The target is a YtxH domain-containing protein from Bacteroidales.

Target sequence: MNREEYREKVKKSIDEIFDQIDKLSAKAENASGKVRQEFEGRIRELEQLRDQMVEKMEKFADSTDSKWEEVKETVNSSLDSFKEGFKKLGSIFEKKE

Starting antibody Fv, with its heavy chain (HC) and light chain (LC) each numbered sequentially: VH: QVQLQQWGAGLLKPSETLSLTCGVYGESFRRNLWSWVRQPPGKRLEWIGEIKYRGSTNYHPSLKSRVTISLDMSKNQFSLNLTSVTAADTAVYFCARRSLRPWDGFDPWGQGTLVTVSS VL: DIQMTQSPSFVSASVGDRVTITCRASQGINIYLAWYQQKPGKAPKLVIYAADKLQSGVPSRFSGSGSGTEFTLTISSLQPEDFATYYCQHNSKLPSFGQGTKLEIK

The structures and binding effects described here may be plausible, but all are computed rather than measured.

What happens when the starting design takes HC R30->G and K52->H with LC G28->A and K93->Q?

This mutant is predicted to improve binding and becomes the baseline. Glycine at HC 30, in CDR-H1, gives up contact with target S25 and a salt bridge to E29. Meanwhile, HC Y53 gains hydrogen bonds to target E47 and R50, and HC R54 settles against target R44. The new residues hardly touch the target, so the benefit may come from a better seated CDR-H2.

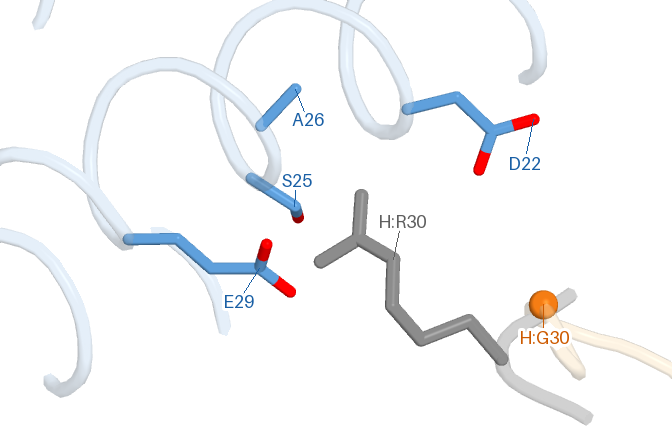
HC R30->G near target S25 and E29, with the old side chain gray, the new residue orange and target residues blue. The close-ups each come from a single predicted structure, whose polar contacts are dashed; the discussion ignores those that don't recur across predictions.

How does the baseline respond to HC Y53->L and R54->W plus LC Y32->S?

Binding is predicted to be severely impaired, and the mutations are dropped. In CDR-H2, HC Y53 normally hydrogen-bonds to target E47 and R50 while HC R54 pairs with E47. In CDR-L1, LC Y32 rests on target E58. The mutant has no reliable modelled placement, but leucine cannot supply those hydrogen bonds, nor tryptophan that charge.

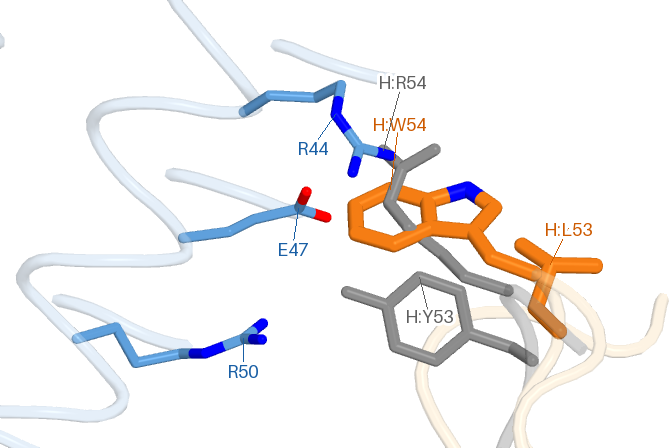
HC R54->W and Y53->L, overlaid on the baseline pose beside target R44, E47 and R50.

What follows from HC L100->F with LC Y32->D and S92->D?

The set is predicted to impair binding greatly, leaving no dependable pose. HC L100, in CDR-H3, lies against target F18 in the baseline, and phenylalanine may crowd that spot. Aspartate at LC 32 would also replace a ring touching target E58 with a charge that repels it.

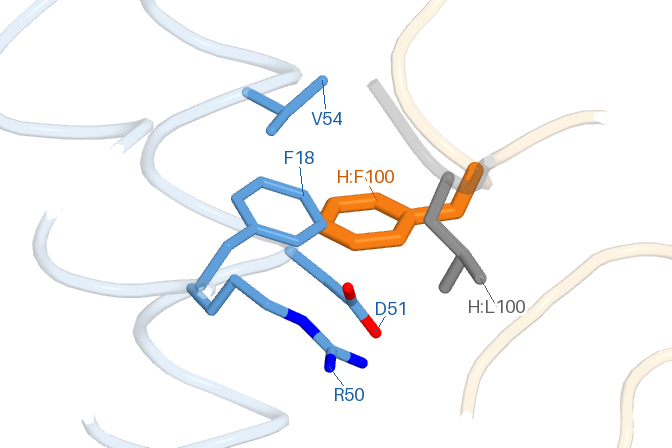
HC L100->F, overlaid on the baseline pose near target F18, R50, D51 and V54.

What is the effect of HC F106->S with LC A28->G and N30->S?

Predicted binding improves, and all three are carried forward. In CDR-L1, S30 keeps the contact with target A61, the restored G28 skims target A61 and D62, and Y32 gains packing against target M57 and A61. Smaller neighbours may let the tyrosine fit more closely. HC 106 makes no lasting contact either way, and some HC contacts disappear, including the R101 salt bridge to target D19.

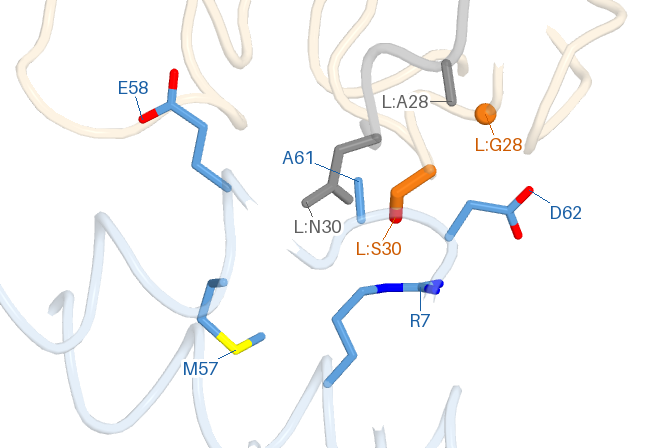
LC N30->S and A28->G beside target M57, E58, A61 and D62.

How do HC L100->A and P102->F fare alongside LC Y32->F?

They are predicted to impair binding sharply, and no trustworthy complex emerges. Alanine offers target F18 less surface than leucine, while replacing HC P102 removes a rigid residue lying on target V54 and E58. Phenylalanine at LC 32 keeps the ring but lacks the hydroxyl for a hydrogen bond to the backbone of target M57. Any of these could contribute.

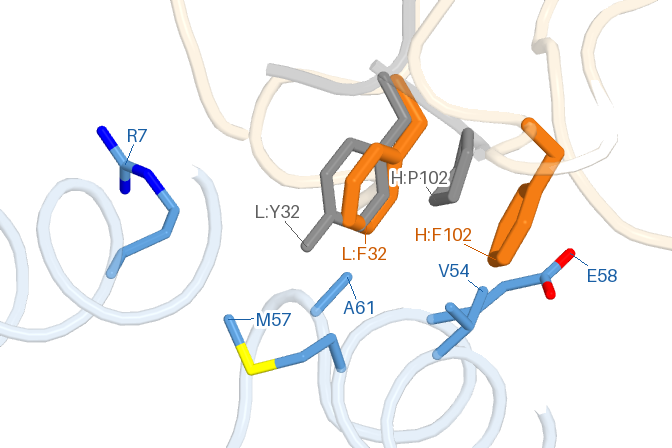
LC Y32->F and HC P102->F, overlaid on the baseline pose near target V54, M57, E58 and A61.

What if HC R31->L and W103->Q accompany LC G28->T?

A large impairment of binding is predicted, with the placement left uncertain. Leucine cannot keep the salt bridge from HC R31, in CDR-H1, to target D22. HC W103, in CDR-H3, covers target K11 and I14 and hydrogen-bonds to D15. Glutamine can donate a hydrogen bond but lacks that broad ring. These losses probably outweigh the change at LC 28, which only grazes the target.

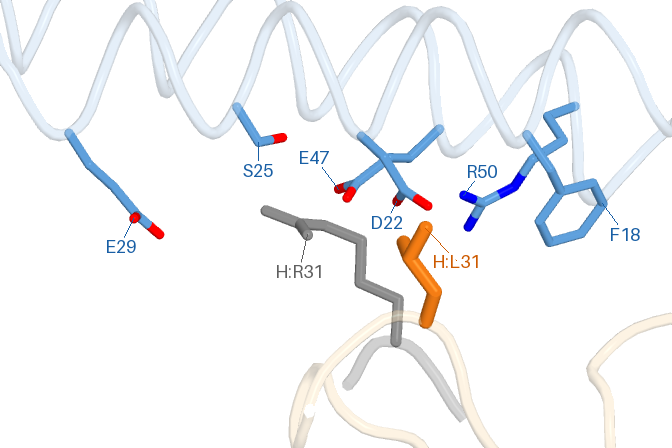
HC R31->L, overlaid on the baseline pose near target F18, D22 and S25.

Where do HC G30->S and L33->I with LC S30->D lead?

This mutant is predicted to impair binding, so the baseline stands. LC D30 retains the contact with target A61 and adds a salt bridge to R7, while neither HC position engages the target before or after. Elsewhere, HC W103 loses its hydrogen bond to target D15. A new charge pair at the edge may not repay a disturbance at the centre.

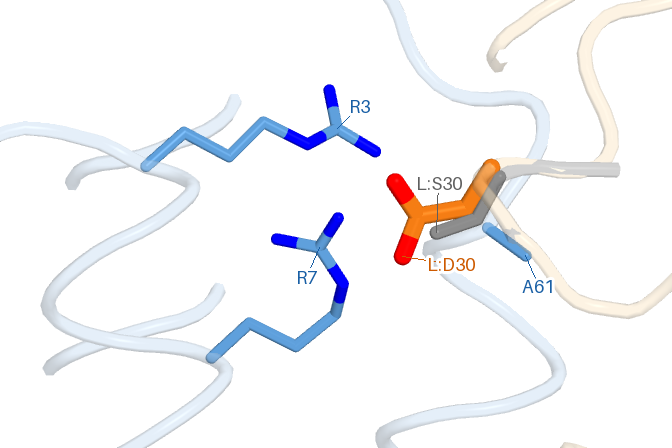
LC S30->D with target R3, R7 and A61.

What comes of HC Y53->V, R54->E and R101->Y together with LC G28->R?

Predicted binding is heavily impaired. HC V53 loses the bonds to target E47 and R50, and HC E54 faces E47 with a like charge. In CDR-H3, Y101 replaces a salt bridge to target D15 with a hydrogen bond. The antibody shifts, pulling HC L100 off target F18 and HC W103 off target K11 and I14. A new salt bridge from LC R28 to target D62 apparently cannot compensate.

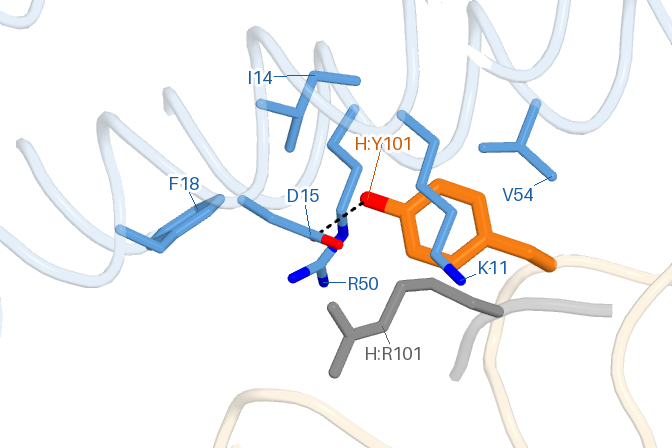
HC R101->Y among target K11, D15, F18 and V54.

Do HC R54->N and L100->I with LC I29->F help or hurt?

Together they are predicted to impair binding. HC I100 still meets target F18, and LC F29 leans more fully on target A61, though LC S30 loses that contact. The short, neutral HC N54 forfeits the salt bridge to target E47, and HC Y53 loses its bond to target R50, making CDR-H2 a likely source of the decline.

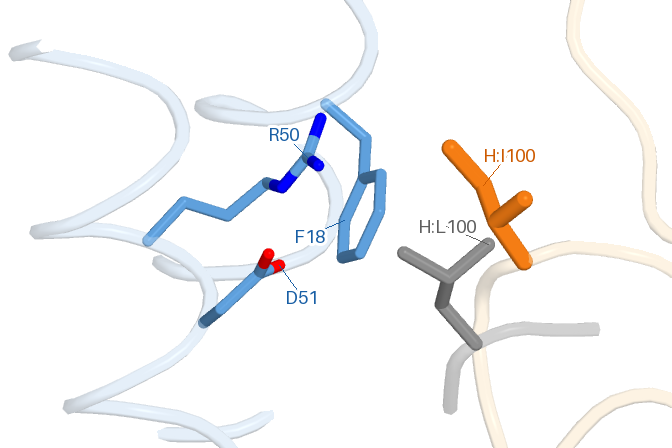
HC L100->I beside target F18, R50 and D51.

What results from restoring three starting residues through HC H52->K with LC S30->N and Q93->K?

The reversions are predicted to impair binding substantially. Where histidine only brushes target R50 and D51, HC K52 pairs with D51 but brings positive charge near R50, and neighbouring HC Y53 loses its bond to R50. LC N30 makes only glancing contacts, and LC 93, in CDR-L3, loses its backbone hydrogen bond to target E58. Residues with few contacts may thus matter by positioning their neighbours.

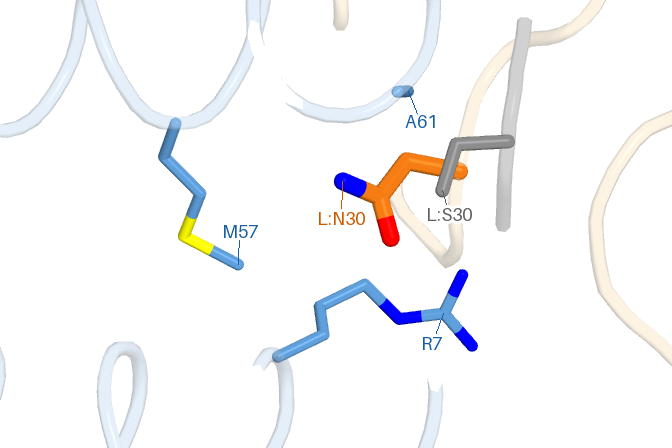
LC S30->N near target R7, M57 and A61.

How does a mutant with HC Y53->N and LC I31->W, Y32->S and S92->G compare?

Its predicted binding is greatly impaired. LC W31 reaches beyond target R7 to K11, M57 and A61 in a shifted pose. However, LC S32 and G92 largely abandon target E58, and HC N53 no longer bonds to target E47 or R50. Extra bulk at LC 31 seems a poor substitute for those contacts.

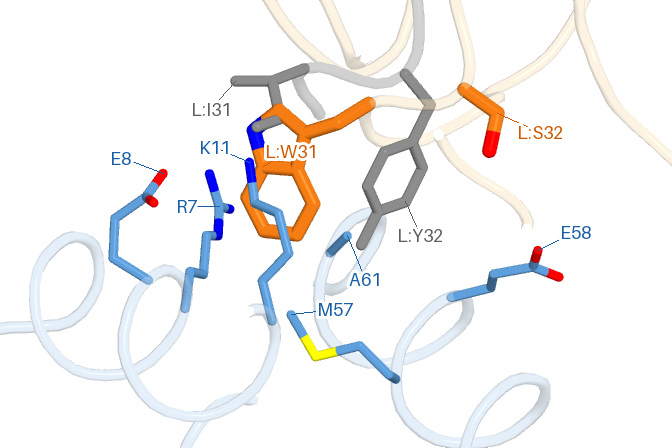
LC I31->W and Y32->S with target R7, K11, M57, E58 and A61.

What about HC H52->A and W103->R combined with LC S30->R and Y32->A?

The combination is predicted to impair binding severely. The antibody adopts a different pose, in which HC R103 touches target D15 without tryptophan's packing on K11 and I14. LC A32 loses contact, and LC R30 sits by the similarly charged target K12. Removing two aromatic anchors plausibly explains the rearrangement.

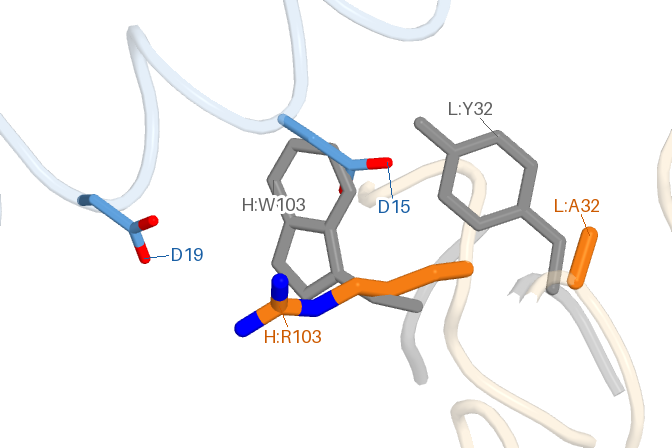
HC W103->R and LC Y32->A with target D15 and D19, the baseline antibody overlaid on the mutant's pose.

What do HC G30->S and G105->S with LC Q27->R do?

They are predicted to improve binding, and this mutant becomes the baseline. Neither HC position holds a steady contact before or after, and LC R27, in CDR-L1, just reaches the oppositely charged target D62. LC S92 gains a hydrogen bond to target E58, while LC Y32 lets go of target M57. These contacts do not clearly explain the gain.

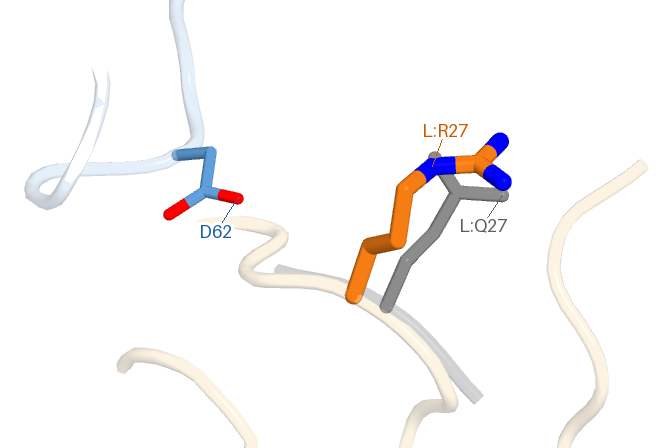
LC Q27->R beside target D62.

How do HC R54->K and L100->A with LC Y32->W turn out?

Binding is predicted to be strongly impaired, and the complex cannot be placed reliably. Lysine keeps the charge but lacks the flat, branched tip of HC R54, which lies on target R44 and pairs with E47. Alanine trims the surface facing target F18, and tryptophan may be too large for tyrosine's place on target E58 and A61.

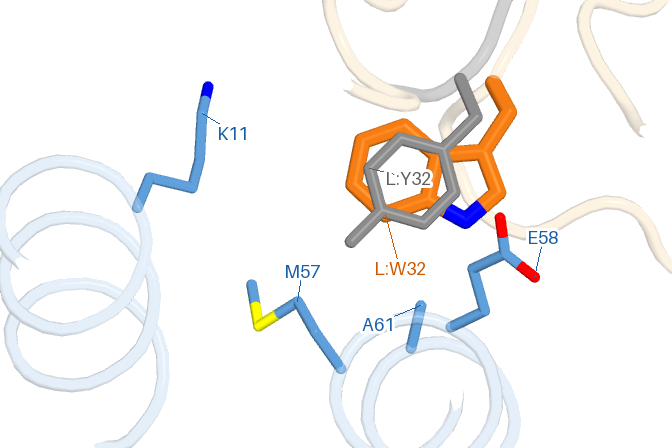
LC Y32->W near target K11, M57, E58 and A61.

What is the outcome of HC W103->L with LC G28->S and Q93->H?

The prediction is a major impairment of binding, without a credible pose. Both LC positions touch the target only lightly in this baseline, so suspicion falls on HC 103. Leucine is hydrophobic, but offers less surface to target K11 and I14, and its side chain cannot hydrogen-bond to D15.

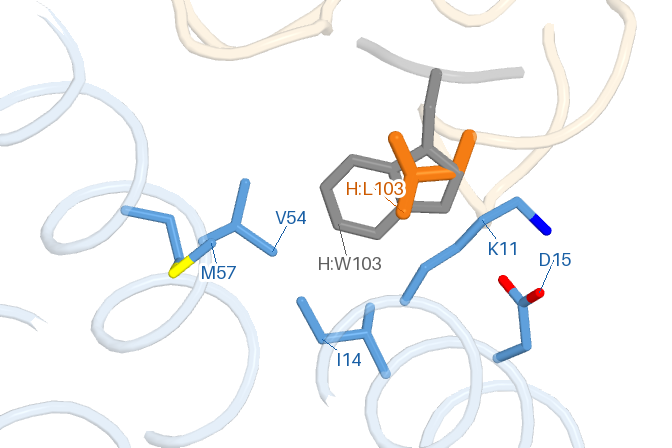
HC W103->L among target K11, I14 and D15.

What happens with HC R54->K plus LC I29->L and S30->A?

Although conservative, these mutations are predicted to impair binding greatly. The antibody docks differently, with HC K54 away from target R44 and E47 and both LC residues away from target A61. Positive charge alone may be insufficient at HC 54, though the CDR-L1 changes could also be responsible.

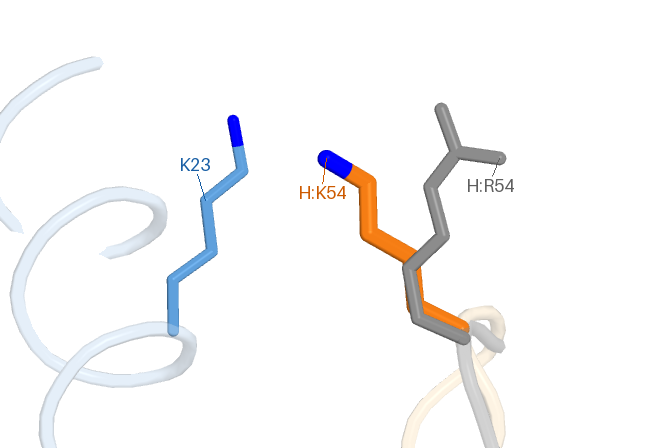
HC R54->K with target K23, the baseline antibody overlaid on the mutant's pose.

The best design overall carries HC R30->S, K52->H, G105->S and F106->S with LC Q27->R, N30->S and K93->Q. Together these are predicted to improve binding greatly over the start, with a confidently modelled interface.

Final sequence: VH: QVQLQQWGAGLLKPSETLSLTCGVYGESFSRNLWSWVRQPPGKRLEWIGEIHYRGSTNYHPSLKSRVTISLDMSKNQFSLNLTSVTAADTAVYFCARRSLRPWDSSDPWGQGTLVTVSS VL: DIQMTQSPSFVSASVGDRVTITCRASRGISIYLAWYQQKPGKAPKLVIYAADKLQSGVPSRFSGSGSGTEFTLTISSLQPEDFATYYCQHNSQLPSFGQGTKLEIK

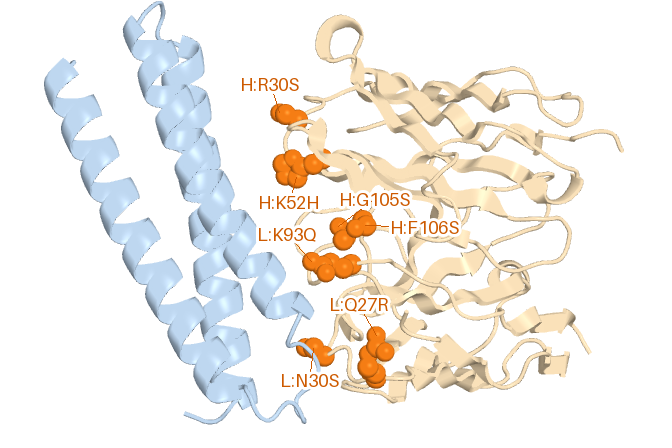
The final complex, with the target pale blue, the antibody pale orange and side chains that differ from the start as orange spheres.

Against this largely helical site, the predictions favor a CDR-H3 that combines hydrophobic surface with polar partners for target D15. That means HC W103 on target K11 and I14, HC L100 and R101 on target F18, both W103 and R101 bonding to D15, and HC P102 against target E58. They also favor HC R31 paired with target D22, HC Y53 bonding to target E47 and R50, HC R54 paired with E47, and histidine at HC 52 bonding to target D51. The preferred light chain has Y32 on target E58 and A61, a small S30 beside A61, and S92 offering a hydrogen bond to E58.

Because mutations always come in groups, each individual preference is an inference. Still, every mutant replacing HC Y53, R54, L100 or W103, or LC Y32, is predicted to impair binding, even when the substitute is similar. The predictions favor keeping these anchors and adjusting the lightly engaged positions around them, while avoiding negative charge facing target E47, lysine beside target R50, and new peripheral salt bridges that come at the cost of central contacts.